Scientist: The target is a LuxR-family two-component transcriptional regulator from Sediminispirochaeta.

Target sequence: MKIALVDHSPFINYALTNLLTESFSSVAFIDCHTGEGDVFDELRECDLIIMELIFRSCSGLEFIKSLRDHEIDIPILVFTMQNEEHFAERSLKAGATGYLMMSSAIEEIGYALKTVLNRRCYVSRNIAEKMADRLHGTGGNMPIERLSDRELQVLLLLASGISNSDIAQNLCLSPKTVSTYKSRIMEKMDFHNDKEILLYFLNQKV

Starting binder: RRRRRRRRYRGRRGFRFTREELREALRFVAELVKSNNRPVVQYFIRAFRKARKDTSDGDDSDDIVDAYLDELEDYIDRRGSR

Structure prediction before any mutation:
Amino acid sequence: MKIALVDHSPFINYALTNLLTESFSSVAFIDCHTGEGDVFDELRECDLIIMELIFRSCSGLEFIKSLRDHEIDIPILVFTMQNEEHFAERSLKAGATGYLMMSSAIEEIGYALKTVLNRRCYVSRNIAEKMADRLHGTGGNMPIERLSDRELQVLLLLASGISNSDIAQNLCLSPKTVSTYKSRIMEKMDFHNDKEILLYFLNQKV
Amino acid sequence: RRRRRRRRYRGRRGFRFTREELREALRFVAELVKSNNRPVVQYFIRAFRKARKDTSDGDDSDDIVDAYLDELEDYIDRRGSR
């Protein structure tokens, strides 16, 4: 079995490969980065993709969409520090097969891998319950869910107290583009000042 | 020759981390402590100690990092044991 590790730090790759070689007797790994060209040809030869969600000029969500647009149908497990409340459903919509937070139980990765290798959806119980509630019409339609992927990324950085210029640098955008995203966020979220951005996340249930 | 493309990562002798990569890894471990997930935190602390050992042989600067890791472990142990 050949597994692609995409956009994880060298330390995370080290930890993953140690864990997975204990669980599987015949596994090979390749290390890939979304910023490098020609990665699709290597990924086509893999049985599984395990990837981080990074936010640069091309987000991890856009990368997933691009894989599916290029007819790469390999199972994708998103294994990330990014909060599942914000990114699990977006990842599935983009074409991921599963979503697992690194901060969750590391023991779950074995089950998650088996699930996605069988081409079944893996998400946490929390996300599964949220999705079920949405089918009953009780959990949908929050303003934050109407943000584009880029708008959400900008909102989360603003909520962390990062300046517009640093956000522009982090996302490889112009300061003017960040201001445009901020204006759209303020309108969609019905925010009237920057203080409401911080208050929204302080008042949010965990 | 194709055998090298299928090489396993098992037994990564000479897997070396730069100083910057180790600093990034330590920041990750410290951030992970906030999850209060003791088994996950302990796993990554052990992985970090091993990664550092595989990179260098008993550098004296390592003592400060080991003390910090011990404090992180003590912190998470107290929260996990009621």
């Amino acid at each position: 079995m050949k597994i692609a590790l995409v956009d994880h730090s060298p330390f995370i790759n080290y930890a993953l490969t140690n864990l997975l070689t204990e669980s599987f007797s015949s596994v090979a790994f390749i290390d890939c980065h979304t910023g490098e060209g020609d990665v699709f040809d290597e990924l086509r030869e893999c049985d599984l993709i395990i990837m981080e969600l990074i936010f640069r000029s091309c987000s991890g969500l856009e990368f997933i969409k691009s894989l599916r647009d290029h007819e790469i149908d390999i199972p994708i497990l998103v294994f990330t520090m990014q909060n599942e409340e914000h990114f699990a459903e977006r990842s599935l919509k983009a074409g991921a097969t599963g979503y697992l937070m690194m901060s969750s139980a590391i023991e779950e990765i074995g089950y998650a891998l088996k699930t996605v290798l069988n081409r079944r959806c893996y998400v946490s119980r929390n996300i599964a319950e949220k999705m079920a509630d949405r089918l009953h019409g009780t959990g949908g339609n929050m303003p934050i869910e109407r943000l584009s992927d880029r708008e959400l990324q900008v909102l989360l950085l603003l909520a962390s107290g990062i300046s517009n210029s640093d956000i522009a640098q982090n996302l490889c955008l112009s300061p003017k583009t960040v201001s445009t995203y901020k204006s759209r966020i303020m309108e969609k979220m019905d925010f009237h000042n920057d203080k409401e951005i911080l208050l929204y996340f302080l008042n949010q249930k965990v | 020759r194709r055998r090298r493309r299928r090489r396993r990562y098992r037994g990564r002798r000479g897997f070396r981390f730069t100083r910057e990569e180790l600093r990034e890894a330590l920041r990750f471990v410290a951030e992970l402590v906030k999850s209060n997930n003791r088994p996950v935190v302990q796993y990554f602390i052990r992985a970090f100690r091993k990664a550092r050992k595989d990179t260098s042989d008993g550098d004296d600067s390592d003592d400060i990092v080991d003390a910090y890791l011990d404090e992180l472990e003590d912190y998470i142990d107290r929260r996990g044991s009621r």

Colleague: All the structures and effects here are computed, not measured.

Scientist: The first mutant makes the binder swaps R10S, Y43F, A47N and I64R. In helix 2, Tyr43 meets the target's Leu19 and Ile106 and hydrogen-bonds to the Ala15 backbone, while Ala47 touches its Phe11. Loop residue Arg10 grazes the target's Thr21, and Ile64 in helix 3 has no lasting contact. Keep or toss, binding-wise?

Colleague: Keep; predicted binding improves, so this becomes the working design. Phe43 loses the hydrogen bond but lies against the target's Ala15, Leu19 and Ile106, a nonpolar patch suited to a plain ring. Asn47 touches its Phe11 and Ala15 and hydrogen-bonds to Asn18. Ser10 and Arg64 make no lasting contact, so the helix 2 pair probably matters most.

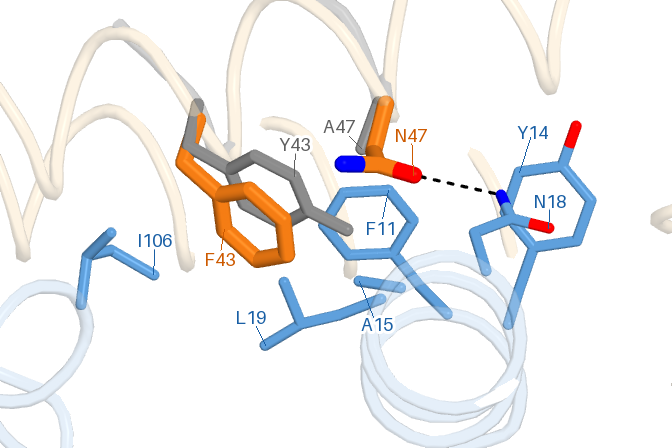
Y43F and A47N near the target's Phe11, Ala15, Asn18, Leu19 and Ile106, with old side chains gray, new ones orange and target residues blue. Each close-up shows one of several predicted models, with close polar atoms joined by dashes; the discussion ignores those that don't recur across predictions.

Scientist: Now F28N, L32R, V40T and K50L. In helix 1, Phe28 contacts the target's Phe11, Ile12, Met81 and Met102, and Leu32 its Met81 and Ser103. In helix 2, Val40 meets the target's Ser103, Ser104 and Ile106, and Lys50 its Tyr14. Predict the consequence for target engagement.

Colleague: Probably much weaker engagement, with a shifted pose. Asn28 loses hold of the target, Arg32 keeps only Met81, Thr40 hydrogen-bonds to the Ile106 backbone and Leu50 stays on Tyr14. Removing the ring from that hydrophobic cluster is a likely cause.

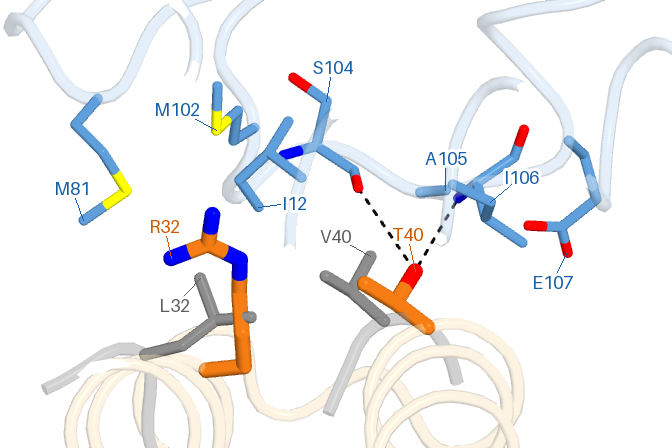
V40T and L32R near the target's Met81, Met102 and Ile106.

Scientist: Take L32E with P39Q. Leu32 rests on the target's Met81 and Ser103, and Pro39 in helix 2 skims its Ile106 and Glu107. Is this a gain-of-affinity pair?

Colleague: No, it reduces predicted affinity. Glu32 only brushes the target's Met81, Met102 and Ser103, and Gln39 stays marginal. A carboxylate is probably a poor partner for those methionines.

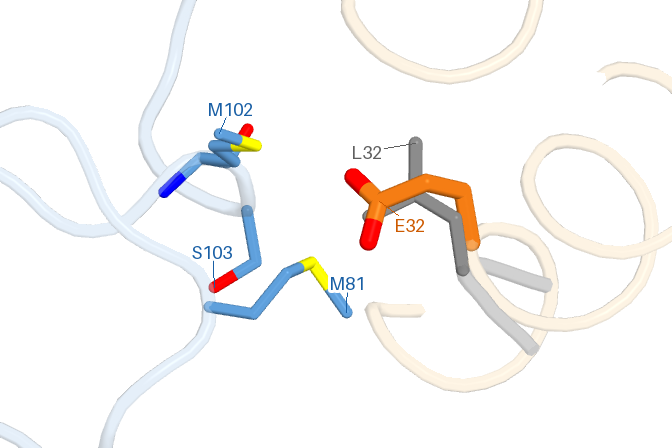
L32E beside the target's Met81, Met102 and Ser103.

Scientist: L32F and F44L change that same leucine by the target's Met81, plus the helix 2 ring that touches its Phe11 and Ala15. Keep or toss?

Colleague: Toss; modelled binding worsens. Phe32 adds the target's Met102, but the binder's Phe28 loses it, and Leu44 keeps only Phe11. The larger residue may crowd its neighbor, or the smaller may leave a gap.

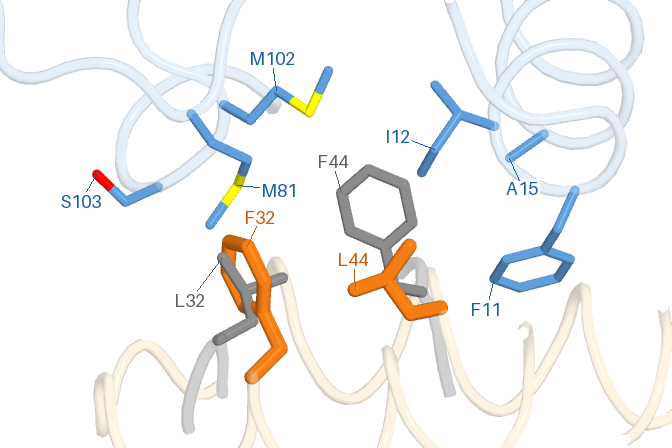
L32F and F44L by the target's Phe11, Ala15, Met81 and Met102.

Scientist: R5M and F15I are in the binder's opening loop. Arg5 has no stable partner, and Phe15 leans on the target's Tyr14. What happens to engagement?

Colleague: Probably no real change, so neither is kept. Met5 skims the target's Asp31, and Ile15 only grazes Tyr14, suggesting that this ring contact contributes little here.

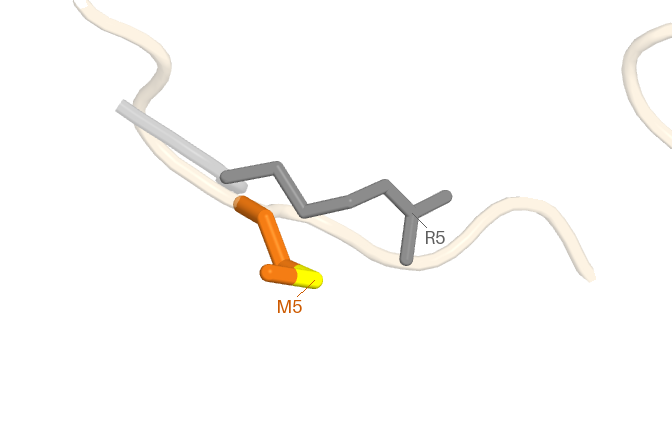
R5M, with no target residue near enough to draw.

Scientist: Do R4Y and N47L gain affinity? Loop residue Arg4 holds nothing steadily, while Asn47 touches the target's Phe11 and Ala15 and hydrogen-bonds to its Asn18.

Colleague: No, predicted affinity is about unchanged, and the working design stays. Tyr4 reaches the target's His33, and Leu47 meets its Phe11, Tyr14 and Ala15. Nonpolar contact may make up for the lost hydrogen bond.

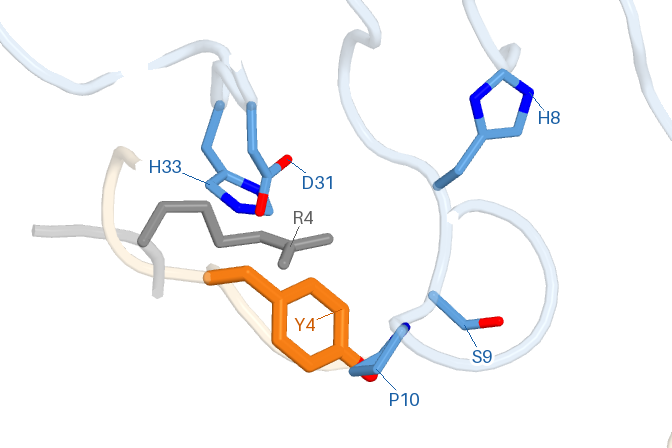
R4Y near the target's Asp31 and His33, with the old binder laid onto the new pose.

Scientist: R6L replaces a loop arginine salt-bridged to the target's Glu42, and F44L again replaces the ring on its Phe11 and Ala15. Keep or toss?

Colleague: Toss; computed binding worsens. Leu6 trades the salt bridge for the target's Leu5, Asn13, Phe29, Ile30 and Asp31, while Leu44 again loses Ala15. Both mutants with F44L fare worse, which points toward that swap without isolating it.

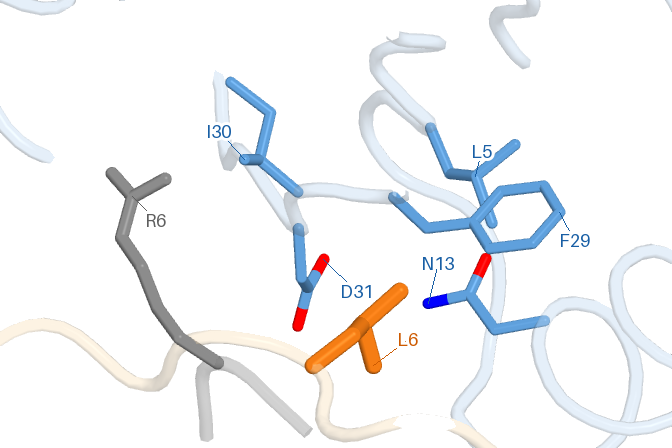
R6L among the target's Leu5, Asn13, Phe29, Ile30 and Asp31, with the old binder laid onto the new pose.

Scientist: Consider F43D and D54E in helix 2. Phe43 covers the target's Ala15, Leu19 and Ile106, and Asp54 hydrogen-bonds to its Tyr14. What do you predict for engagement?

Colleague: Probably far weaker engagement, with no reliable placement of the binder from which to read contacts. D54E only lengthens an acid, so I suspect the charge that F43D brings to a hydrophobic patch.

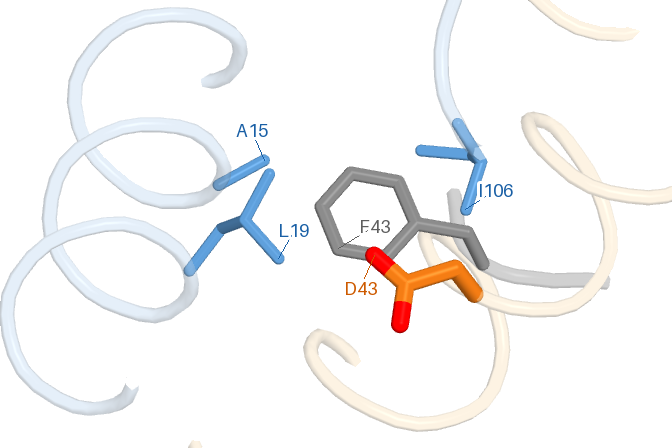
F43D by the target's Ala15, Leu19 and Ile106, with the mutant laid onto the earlier design's pose.

Scientist: Are P39E and S81R gain-of-affinity swaps? Pro39 brushes the target's Ile106 and Glu107, and Ser81, in the binder's tail, has no lasting contact.

Colleague: No, modelled affinity stays about level, so we leave them out. Neither new residue settles against the target, which may explain why charges are tolerated there.

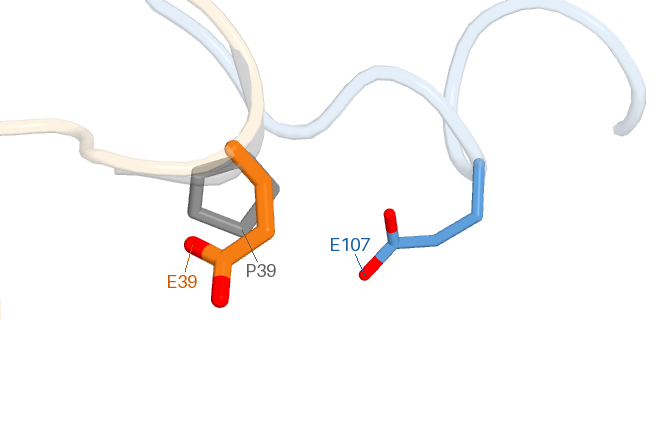
P39E near the target's Glu107.

Scientist: F44M and F48W alter the helix 2 rings on the target's Phe11, with Phe44 also reaching its Ala15. Keep or toss?

Colleague: Toss; predicted binding worsens sharply and the pose moves. Met44 and Trp48 keep the same partners, so the contacts don't explain it. Flexible methionine or bulky tryptophan may spoil a close fit.

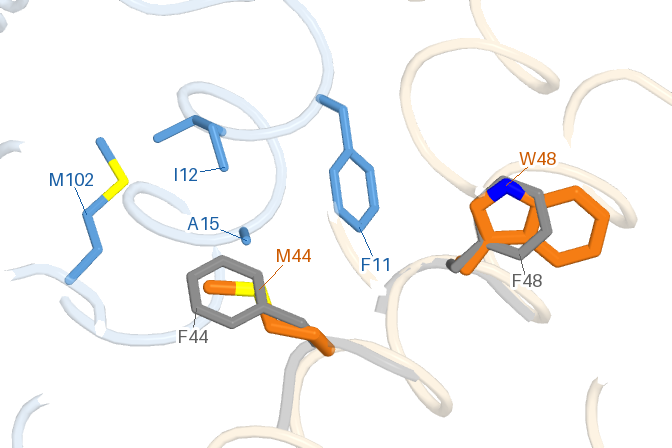
F44M and F48W around the target's Phe11, Ile12, Ala15 and Met102.

Scientist: Next are A25L and F43E. Ala25 in helix 1 sits against the target's Phe11, and Phe43 against its Ala15, Leu19 and Ile106. How does engagement respond?

Colleague: It is probably much weaker, and no trustworthy pose emerges. An acid again faces that nonpolar patch, although Leu25 could also be too large beside the target's Phe11.

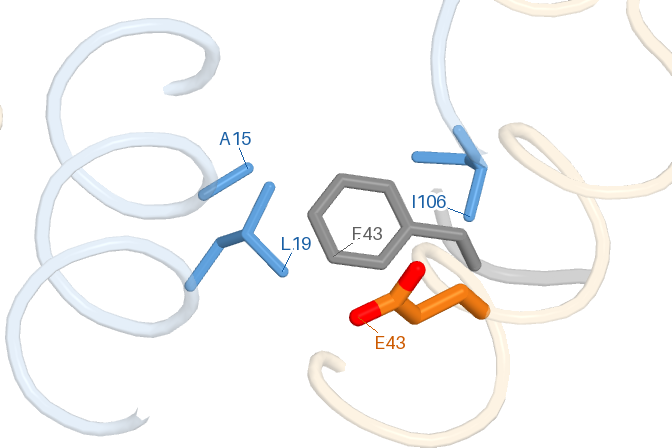
F43E by the target's Ala15, Leu19 and Ile106, with the mutant laid onto the earlier design's pose.

Scientist: Do R5G, P39E, F48L and S56P raise affinity? Loop residues Arg5 and Ser56 lack stable partners, Pro39 skims the target's Ile106 and Glu107, and Phe48 touches its Phe11.

Colleague: No, predicted affinity is essentially unchanged, and none is kept. Leu48 still meets the target's Phe11, while the others make faint contact at most. Position 48 apparently can do without a ring.

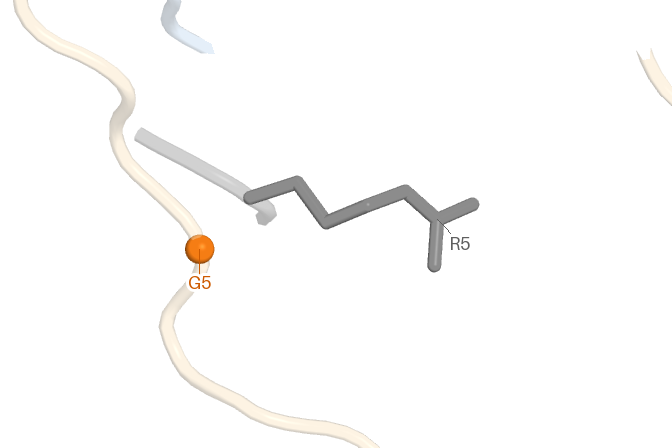
R5G, with the old binder laid onto the new pose and no target residue near enough to draw.

Scientist: Try N37K, P39I, V40M and F43K. Asn37, between helices, hydrogen-bonds to the target's Ser103 backbone. Pro39 grazes its Ile106 and Glu107, Val40 meets Ser103, Ser104 and Ile106, and Phe43 covers Ala15, Leu19 and Ile106. Keep or toss?

Colleague: Toss; computed binding is far worse, with no dependable pose. Any of the four could contribute, but either charge at position 43 now accompanies this result, suggesting that the site needs a hydrophobic residue.

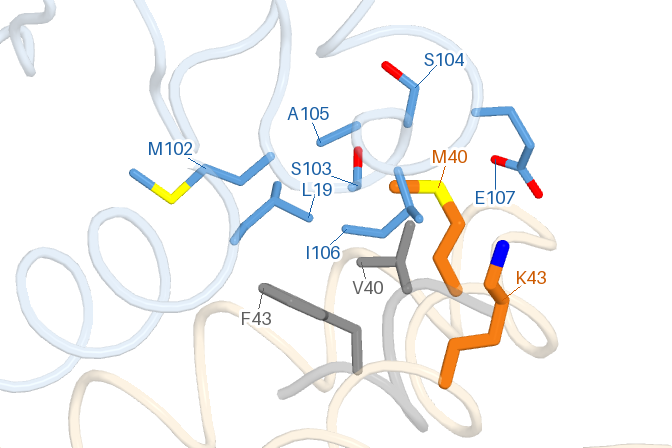
V40M and F43K near the target's Leu19, Ser103 and Ile106, with the mutant laid onto the earlier design's pose.

Scientist: F28L, E31F, L32F and S35N all lie in helix 1. Phe28 contacts the target's Phe11, Ile12, Met81 and Met102. Glu31 grazes its Met81, Leu32 meets Met81 and Ser103, and Ser35 touches Ser103. Your prediction for engagement?

Colleague: Probably weaker. Leu28 keeps only the target's Ile12 and Met81, Phe31 meets Met81, Phe32 meets Met102 and Ser103, and Asn35 loses contact. The added rings apparently fail to replace one that spans the cluster.

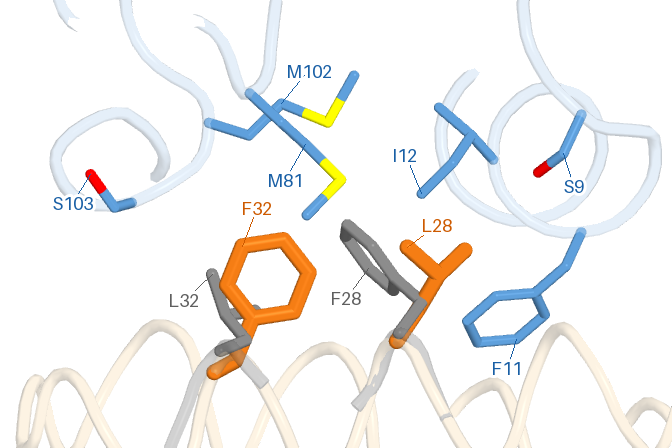
F28L and L32F near the target's Phe11, Ile12, Met81 and Met102.

Scientist: Is R12P with V40T a gain-of-affinity pair? Loop residue Arg12 has no steady partner, and Val40 rests on the target's Ser103, Ser104 and Ile106.

Colleague: Yes, predicted affinity improves, making this the working design. Pro12 lies against the target's Tyr14, Thr17 and Asn18 and may stiffen the loop. Thr40 keeps valine's branched shape and its contacts with Ser103 and Ile106, adding a hydrogen bond to the Ile106 backbone. That bond also appears in the much poorer mutant with F28N, so it guarantees nothing, and neither swap earns sole credit.

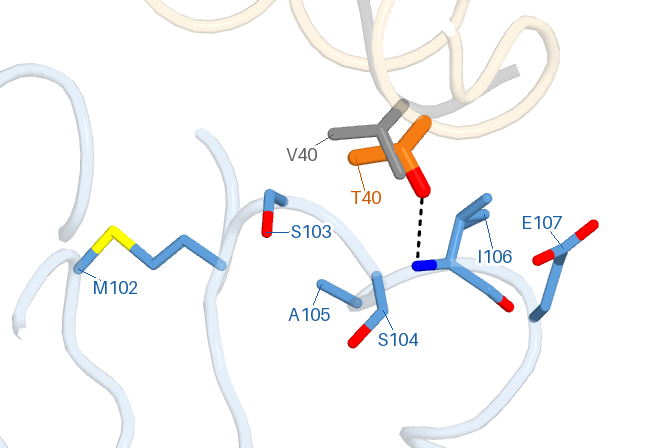
V40T beside the target's Ser103, Ser104 and Ile106.

Scientist: Now F15G, L32F, S35N and A51G. Phe15 touches the target's Asn13 and Tyr14, Leu32 its Met81 and Ser103, Ser35 its Ser103, and Ala51 in helix 2 its Phe11 and Tyr14. Keep or toss?

Colleague: Toss; modelled binding falls steeply and the binder shifts. Gly15 loses contact, and Gly51 merely skims the target's Tyr14 and Asn18. Phe32 meets its Phe11, Met81 and Met102, and Asn35 its Met81. The glycines may loosen both loop and helix, though every mutant with L32F also fares worse.

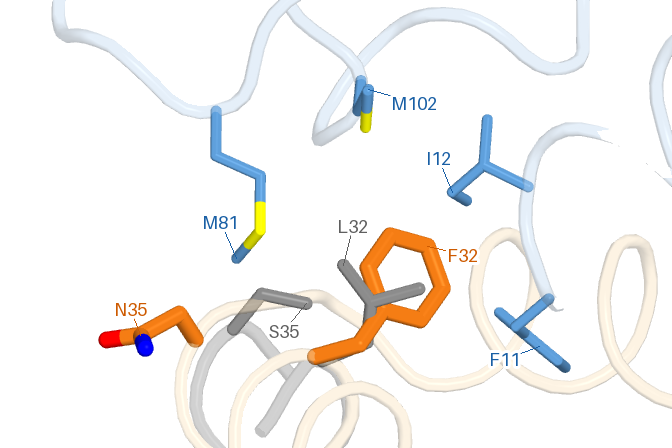
L32F and S35N near the target's Phe11, Met81 and Met102, with the old binder laid onto the new pose.

Scientist: What do F28L and F48M do to engagement? Phe28 spans the target's Phe11, Ile12, Met81 and Met102, and Phe48 touches its Phe11.

Colleague: Probably weaken it. Leu28 again loses the target's Phe11 and Met102, while Met48 keeps Phe11. Since position 48 tolerates leucine in another mutant, the missing ring at 28 is the likelier cause.

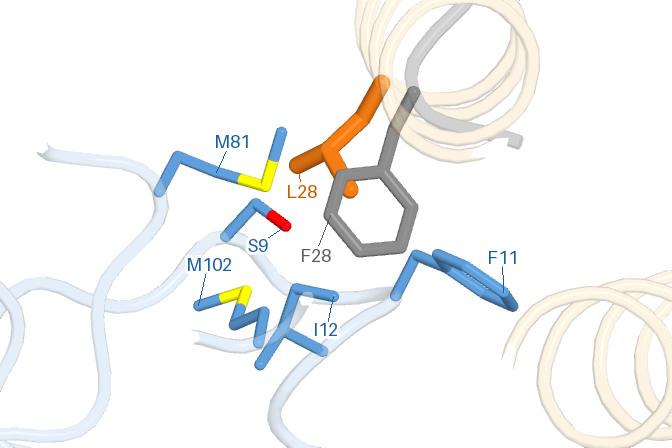
F28L among the target's Phe11, Ile12, Met81 and Met102.

Scientist: Which design comes out best overall?

Colleague: The working design with R10S, R12P, V40T, Y43F, A47N and I64R. It is predicted to bind better than the starting binder, with a confidently modelled interface.

Final binder: RRRRRRRRYSGPRGFRFTREELREALRFVAELVKSNNRPTVQFFIRNFRKARKDTSDGDDSDDRVDAYLDELEDYIDRRGSR

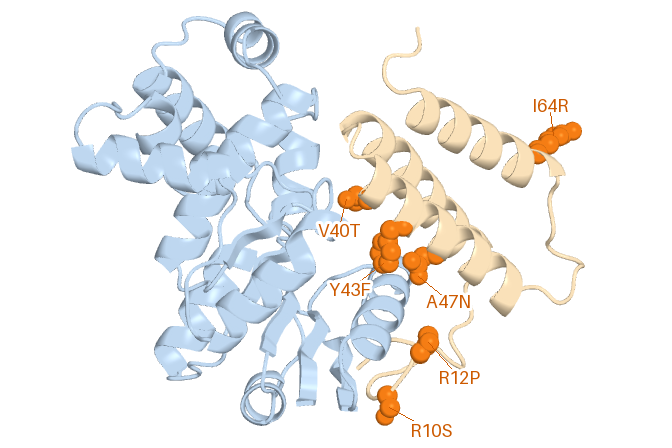
The whole final complex, with the target pale blue, the binder pale orange and side chains that differ from the start as orange spheres.

Scientist: So what does this target want from a binder?

Colleague: The predictions favor a closely fitted hydrophobic core. The binder's Phe28 spans the target's Phe11, Ile12, Met81 and Met102, with Leu32 alongside on Met81. The binder's Phe44 and Phe48 also meet the target's Phe11, as do the small Ala25 and Ala51, and Phe43 covers its Ala15, Leu19 and Ile106.

Around that core, they favor threonine at 40 for the target's Ile106 backbone, together with proline at 12 against its Tyr14. Position 47 accepts asparagine or leucine, 48 accepts leucine, and 5 and 39 appear permissive.

They disfavor charge at 32 or 43, loss of the rings at 28 or 44, and probably extra bulk at 25, 32 or 48. Every mutant combines swaps, so these preferences for individual positions remain inferences.